# Side-chain changes in a minibinder against a Rad60 SUMO-like protein

The target is the ubiquitin-like Rad60 SUMO-like protein of Medicago truncatula.

Target sequence: MASNGKRKASERDEISSDDSVRINFSIRAQDGSRVFFKVNPDRYLKIPFKKYCQKSNLEYETVTFLLEGKRINGNRQTPRTLKLKNGAEIDVMKQQTGGGDEAL

Starting binder sequence: SNRRERIRRLIRELRSFVEKYEPFSESEAYSINAKLYFALRGRMSAKELDDFYEEFVEFLRELQRKKGISDREARRYLRLFERIAREIKAQ

Co-folded model of the target and the binder:
């Protein structure tokens, strides 16, 4: 067992050298572009989702995030509660209303 | 094996540099370090690596403007990135 002990796990998740404490995923837009995230798995996904929207000049309320087609509620879900695997890809799409007037 | 070990050493050096200058607080979720993770795992296309290279160039230019990093230091880390990308594409 090659436990070099090269890290003393600190009590907080501030240590960036411990990949097992953080999760890597991407958010993929409909044009195929991706933005990459490394996050604490116990924090709500709204944090990286809002960062994605800010970077992409989108309003958080106007987009939907999907994991394998299933809608994610970033306000209530974390990577851990979703059982998100390291390297996961989350799709984002604008609501397909095209700015939606209430027709009629 | 020797290539994989070299790639890991080079990426660790680059990540250490990036971590020093990119804000990696819990609230700053996206990062160049996450891209290095995907790249190490062969999970980036050649186009994505090329786009990443251009993004890294812009990151270095921002550091030169905002943190006063010398041209010599910026060039050192750009060469390191280029070496890493070459090694990854040779896998």
């Amino acid at each position: 067992m090659a436990s070099n002990g090269k890290r003393k796990a600190s009590e907080r998740d501030e240590i960036s050298s411990d990949d097992s404490v953080r999760i890597n995923f991407s958010i993929r837009a409909q044009d195929g572009s991706r933005v990459f995230f490394k996050v604490n798995p116990d924090r709500y996904l709204k944090i990286p989702f809002k960062k994605y929207c800010q970077k992409s000049n989108l309003e958080y309320e106007t987009v939907t995030f999907l994991l394998e087609g299933k809608r994610i509620n970033g306000n209530r879900q974390t990577p851990r509660t979703l059982k998100l695997k390291n390297g996961a890809e989350i799709d984002v799409m604008k609501q397909q209303t095209g700015g939606g007037d209430e027709a009629l | 094996s020797n290539r994989r070990e070299r790639i890991r050493r080079l990426i660790r050096e680059l990540r250490s540099f990036v971590e020093k200058y990119e804000p990696f607080s819990e609230s700053e979720a996206y990062s160049i370090n996450a891209k290095l993770y995907f790249a190490l795992r062969g999970r980036m296309s050649a186009k994505e690596l090329d786009d990443f290279y251009e993004e890294f160039v812009e990151f270095l230019r921002e550091l030169q403007r905002k943190k006063g990093i010398s041209d010599r230091e910026a060039r050192r880390y750009l060469r390191l990135f280029e070496r890493i990308a070459r090694e990854i594409k040779a896998q």

All structures and effects on binding here are computed rather than measured, reflecting how a structure prediction model judges the interface.

## 1. p.Tyr30Phe

Binder Tyr30, in a loop, only grazes target Phe36 and Lys55. What happens when it loses its hydroxyl?

Prediction: Modelled binding is weaker, so the starting design remains the current lead. The variant has no reliable placement on the target, and the faint original contacts do not explain why.

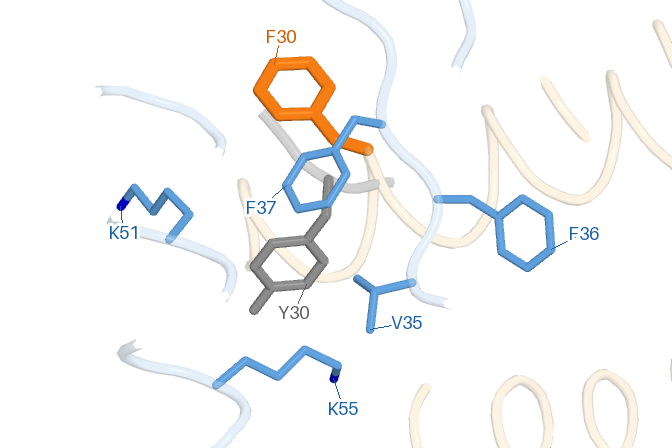
p.Tyr30Phe on the earlier pose, with the old side chain gray, the new one orange, and target residues including Phe36 and Lys55 blue. Here and below, any dashes link polar atoms that lie close in one sampled model; the discussion ignores those that don't recur across predictions.

## 2. p.Tyr37Arg

On binder helix 2, Tyr37 rests against target Asn24 and Asn86. How does arginine compare?

Prediction: Computed binding is reduced, and the change is dropped. The pose is uncertain. A flexible, charged chain may cover these asparagines less well than a flat ring does.

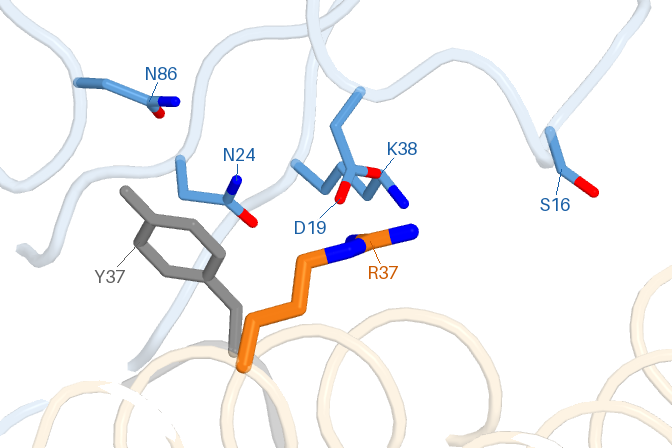
p.Tyr37Arg on the earlier pose, with target Asn24, Lys38 and Asn86.

## 3. p.Lys35Tyr

Binder Lys35, also on helix 2, lies against target Phe36. What does tyrosine do beside that ring?

Prediction: It weakens predicted binding, so Lys35 stays. No clear arrangement emerges. Lysine's methylene groups can bend along an aromatic surface, perhaps fitting where a rigid ring cannot.

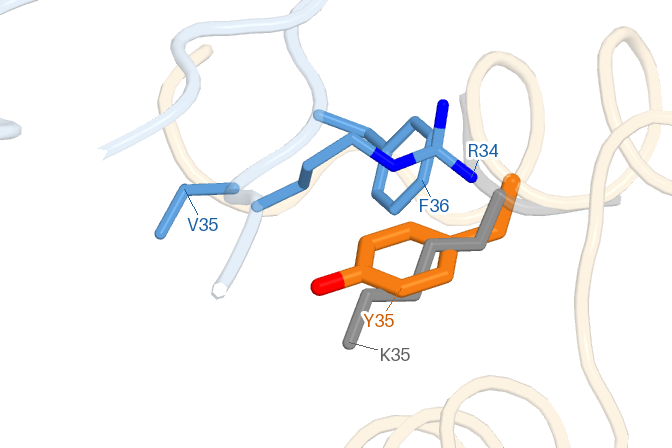
p.Lys35Tyr with target Arg34, Val35 and Phe36.

## 4. p.Lys35Phe

What if phenylalanine, a ring with no hydroxyl, replaces binder Lys35 against target Phe36?

Prediction: Expected binding is again weaker than the current lead's, and the pose is unresolved. Since both rings lose to lysine, bulk or the missing charge is a likelier cause than the hydroxyl.

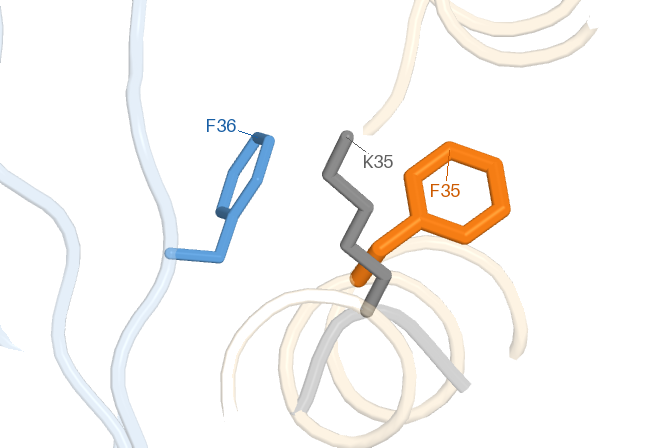
p.Lys35Phe with target Phe36.

## 5. p.Phe38Met

From helix 2, binder Phe38 nestles among target Asn24, Phe25, Ser26, Phe36 and Gly87. Can methionine serve here?

Prediction: Modelled binding is reduced, and Phe38 is kept. The variant cannot be placed with confidence. Methionine is also hydrophobic, but probably lacks the broad face needed to span this patch.

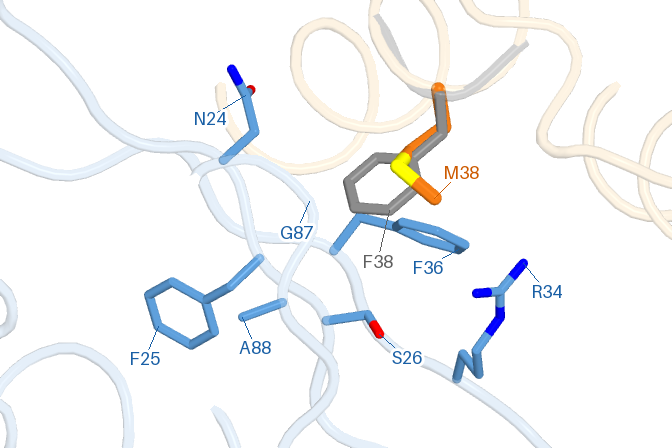
p.Phe38Met on the earlier pose, with target Asn24, Phe25, Ser26, Phe36 and Gly87.

## 6. p.Tyr37Phe

Return to binder Tyr37, against target Asn24 and Asn86. What follows from removing just its hydroxyl?

Prediction: Computed binding is stronger, and this design becomes the current lead. The ring keeps both contacts and adds target Gly87. Elsewhere, binder Asn33 now meets target Lys38, while binder Ser27 loses a backbone hydrogen bond to target Lys51. The smaller ring may sit more snugly against the target loop.

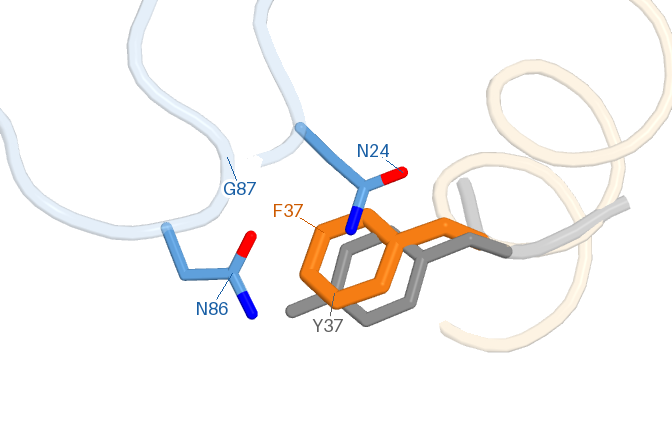
p.Tyr37Phe with target Asn24, Asn86 and Gly87.

## 7. p.Asn33Glu

In the current lead, Asn33 on helix 2 touches target Lys38. How does a negative charge fare here?

Prediction: Expected binding is far weaker, and the change is set aside. Glutamate could in principle pair with the lysine, but there is no dependable pose, and the contacts leave the loss unexplained.

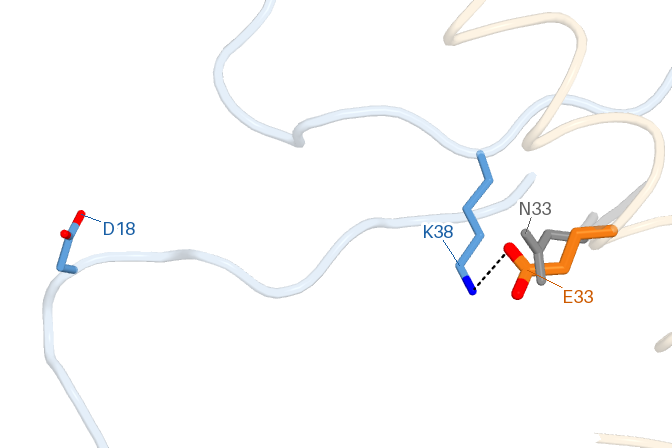
p.Asn33Glu with target Asp18 and Lys38.

## 8. p.Glu19Arg

Glu19, on binder helix 1, forms a salt bridge with target Lys38. What does reversing its charge do?

Prediction: It greatly reduces predicted binding, and the current lead stands. The binder's position becomes uncertain. Arginine cannot keep the bridge and may repel the lysine.

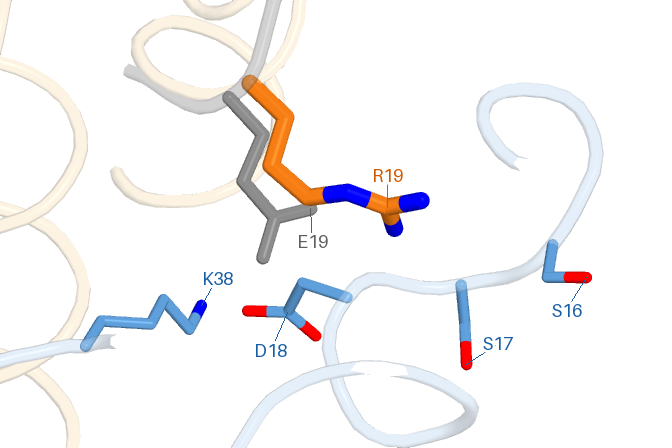
p.Glu19Arg on the earlier pose, with target Asp18 and Lys38.

## 9. p.Glu19Met

And if binder Glu19, the partner of target Lys38, becomes neutral methionine?

Prediction: Modelled binding is again much weaker, so Glu19 stays. No settled pose appears. Since neutral and positive replacements both suffer, loss of the salt bridge is the simplest inference.

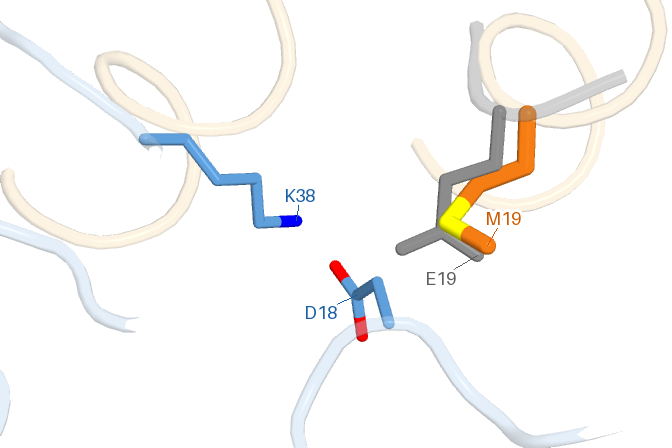
p.Glu19Met on the earlier pose, with target Asp18 and Lys38.

## 10. p.Glu28Ala

Binder loop residue Glu28 brushes target Lys38 and Lys51. What comes of trimming it to alanine?

Prediction: Computed binding is sharply reduced, and Glu28 is retained. The complex is poorly defined. Longer-range attraction to the two lysines may matter, though such light contacts cannot establish that.

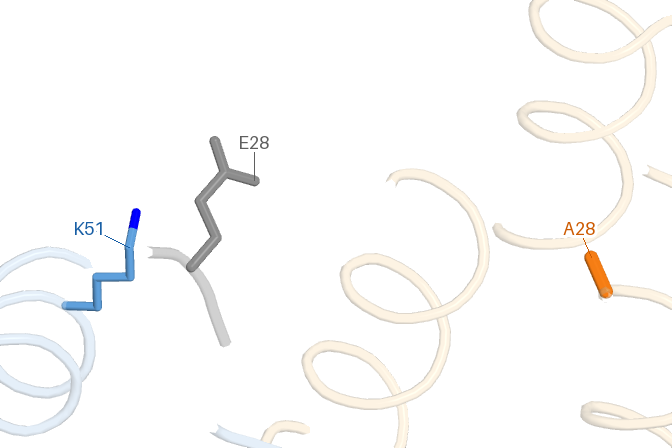
p.Glu28Ala on the earlier pose, with target Lys51.

## 11. p.Ser31Ile

Ser31, early in binder helix 2, makes only slight contact with target Phe36 in the current lead. How does hydrophobic isoleucine compare?

Prediction: Expected binding is far weaker, so serine remains. No trustworthy pose results. In the starting design these two residues share a backbone hydrogen bond, suggesting a close approach that a branched side chain could obstruct.

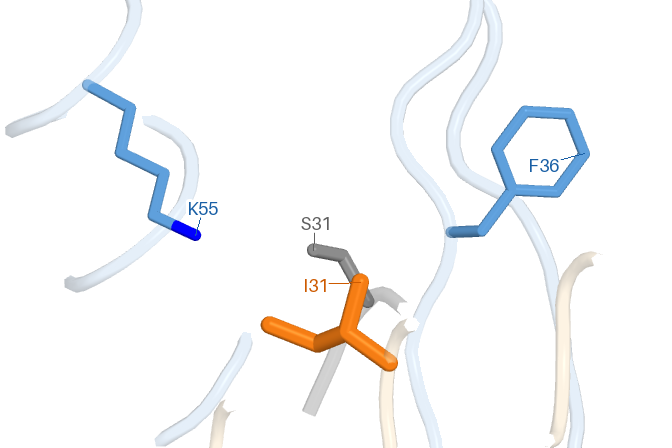
p.Ser31Ile on the earlier pose, with target Phe36 and Lys55.

## 12. p.Glu48Gln

On binder helix 3, Glu48 makes a salt bridge with target Arg34. Can an amide of similar size take its place?

Prediction: Modelled binding is greatly reduced, and Glu48 stays. The binder's placement is unclear. Glutamine preserves the shape, so the charge is probably what counts.

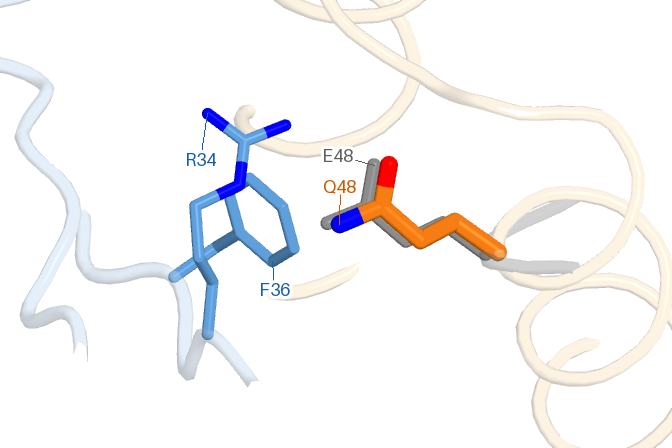
p.Glu48Gln on the earlier pose, with target Arg34 and Phe36.

## 13. p.Ser27Tyr + p.Ala34Glu + p.Phe38Gln

Binder Ser27, in a loop, skims target Lys51. Binder Ala34, on helix 2, sits against target Phe36, Phe37 and Lys38, while binder Phe38 covers the patch around target Phe25 and Phe36. What do tyrosine, glutamate and glutamine do together?

Prediction: They make predicted binding much weaker, and none is kept. The pose is indeterminate. Polar groups at two closely packed positions are a plausible cause, but the three effects cannot be separated.

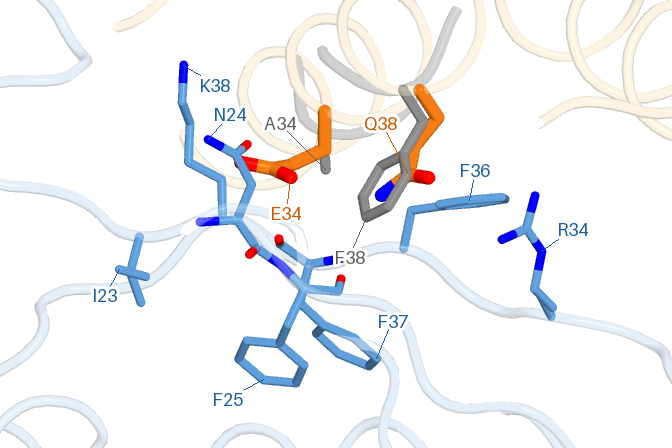
p.Ala34Glu + p.Phe38Gln on the earlier pose, with target Asn24, Phe25, Phe36, Phe37 and Lys38.

## 14. p.Ser27Asp + p.Asn33Glu + p.Phe37Tyr

Binder Ser27 lightly touches target Lys51, binder Asn33 meets target Lys38, and binder Phe37 lies on target Asn24, Asn86 and Gly87. What is the effect of two acids and a restored hydroxyl?

Prediction: Computed binding is far weaker, and the current lead holds. Without a reliable pose, the loss cannot be assigned to any one change.

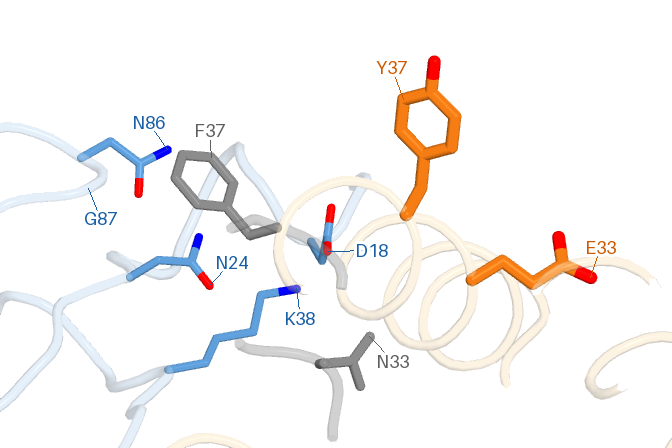
p.Asn33Glu + p.Phe37Tyr on the earlier pose, with target Asn24, Lys38, Asn86 and Gly87.

## 15. p.Glu26Tyr

Binder loop residue Glu26 has a marginal contact with the target's Arg43. What if it becomes tyrosine?

Prediction: Expected binding is heavily reduced, so Glu26 is kept. No convincing arrangement is found. Lost charge attraction or added bulk could contribute, but this contact says little about so large an effect.

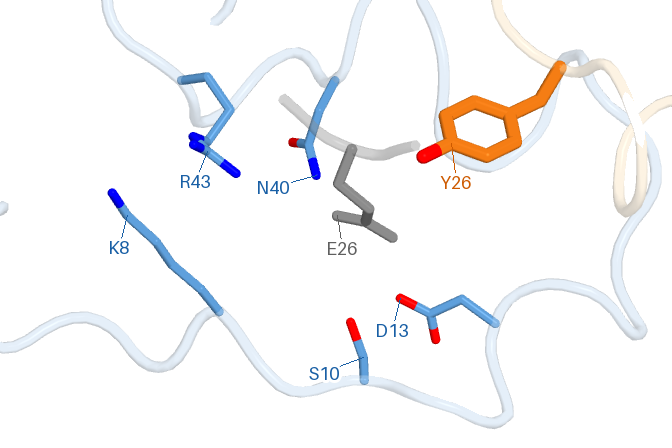
p.Glu26Tyr on the earlier pose, with target Asn40 and Arg43.

## 16. p.Asn33Glu + p.Phe37Tyr + p.Leu40Glu

Binder Asn33 touches target Lys38, and binder Phe37 touches target Asn24, Asn86 and Gly87. Leu40, also on binder helix 2, has no consistent target contact. How do two glutamates and a tyrosine fare along this helix?

Prediction: Modelled binding is far stronger, making this design the current lead. Binder Glu33 lies against target Lys38 and forms a salt bridge with it, while binder Glu19 loses its own bridge. Binder Tyr37 keeps the ring's contacts and adds a hydrogen bond to the backbone of target Asn86.

Design 14 shares two of these changes, so their value appears to depend on context. Binder Glu40 may help indirectly, Asp27 may have hurt that design, or both; no variant isolates either.

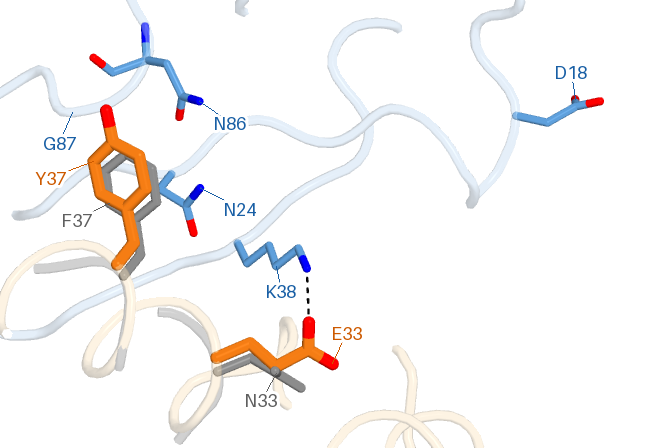
p.Asn33Glu + p.Phe37Tyr with target Asn24, Lys38, Asn86 and Gly87.

## 17. p.Glu22Lys + p.Glu26Arg + p.Arg43Asn

Glu22 on binder helix 1 grazes target Lys38, and binder Glu26 now has no regular partner. The binder's loop residue Arg43 makes a backbone hydrogen bond to target Arg34, a hydrogen bond to the backbone of target Gly87 and a salt bridge with target Glu89. What happens when all three change?

Prediction: Computed binding is essentially unchanged, and the current lead stays. Binder Asn43 keeps the backbone bond and adds another hydrogen bond to target Arg34, but gives up target Gly87 and Glu89. Binder Lys22 pairs with target Asp19 while sitting near the like charge of target Lys38, and binder Phe38 picks up target Ser26. Gains and losses may roughly cancel.

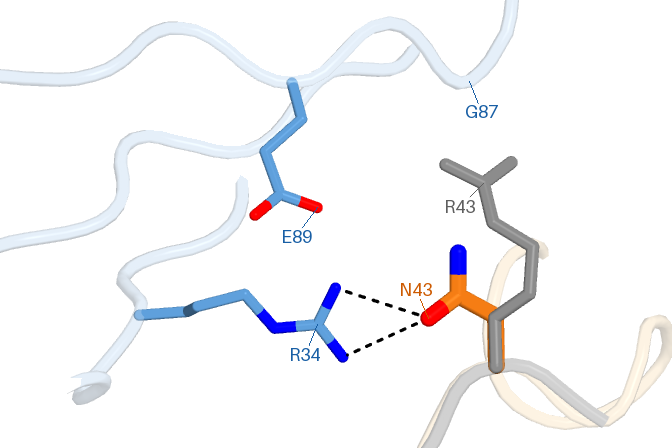
p.Arg43Asn with target Arg34, Gly87 and Glu89.

## 18. p.Tyr37Asp

Binder Tyr37 covers target Asn24, Asn86 and Gly87 and hydrogen-bonds to the Asn86 backbone. How does aspartate suit this polar site?

Prediction: Expected binding is much weaker, and Tyr37 remains. The pose is in doubt. As with arginine in design 2, trading the ring for a charged group probably sacrifices packing.

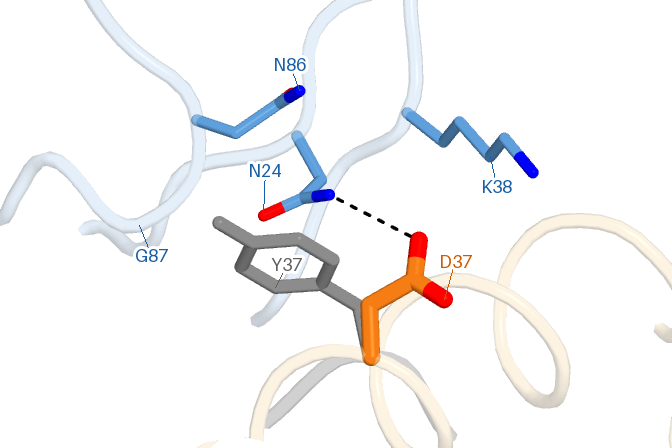
p.Tyr37Asp with target Asn24, Lys38, Asn86 and Gly87.

## 19. p.Glu33Arg

Binder Glu33 both rests on target Lys38 and pairs with its charge. What does arginine do here?

Prediction: It greatly reduces predicted binding, so Glu33 is kept. Arginine still touches the lysine, but the bridge is gone and the binder shifts, bringing its Glu26 into a salt bridge with target Arg43. That pair apparently cannot offset replacing attraction with repulsion at target Lys38.

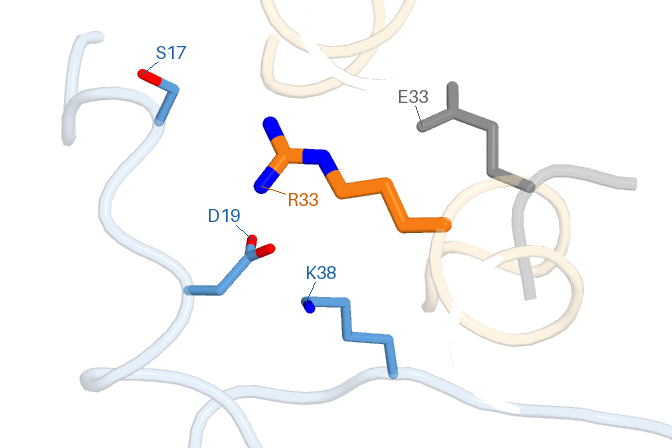
p.Glu33Arg with target Ser17, Asp19 and Lys38.

## What the predictions favor

Design 16 ranks highest, with predicted binding far stronger than the starting design's. Because binder position 37 returns to tyrosine, the net difference is p.Asn33Glu + p.Leu40Glu.

Final binder sequence: SNRRERIRRLIRELRSFVEKYEPFSESEAYSIEAKLYFAERGRMSAKELDDFYEEFVEFLRELQRKKGISDREARRYLRLFERIAREIKAQ

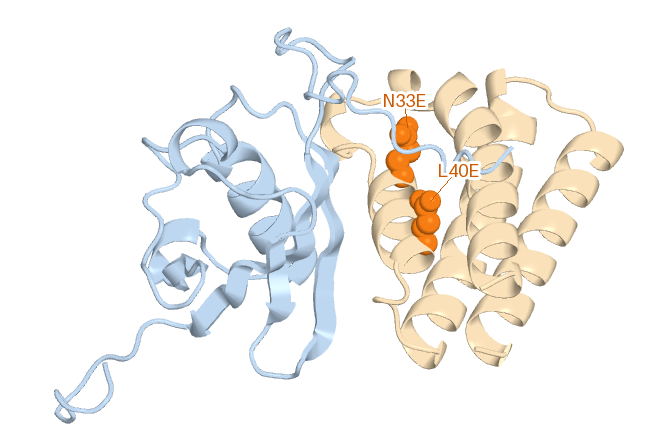
The final complex, with the target pale blue, the binder pale orange and side chains that differ from the start as orange spheres.

The predictions favor a binder that lays helix 2 across the target's strands around Phe36. On the binder, that means a small Ala34, a flexible Lys35 and an aromatic Phe38, supported by loop residues Tyr30 and Met44. Binder position 37 does best with a ring against target Asn24, Asn86 and Gly87: phenylalanine ranks higher in the starting background, while tyrosine adds a hydrogen bond in the design carrying Glu33 and Glu40.

Around this core, complementary charges are favored. Target Lys38 takes an acid, binder Glu19 in one background and Glu33 in the final one, though Glu33 is favorable only in combination. Target Arg34 pairs with binder Glu48. Target Glu89 pairs with binder Arg43, which appears replaceable alongside other changes.

The predictions argue against rings at binder position 35, loss of the ring at 37 or 38, isoleucine at 31, and neutralizing or reversing the acids paired with target Lys38 and Arg34. They also advise care in the loop before helix 2, where single changes at binder Glu26, Glu28 and Tyr30 weaken predicted binding despite only faint contact with the target.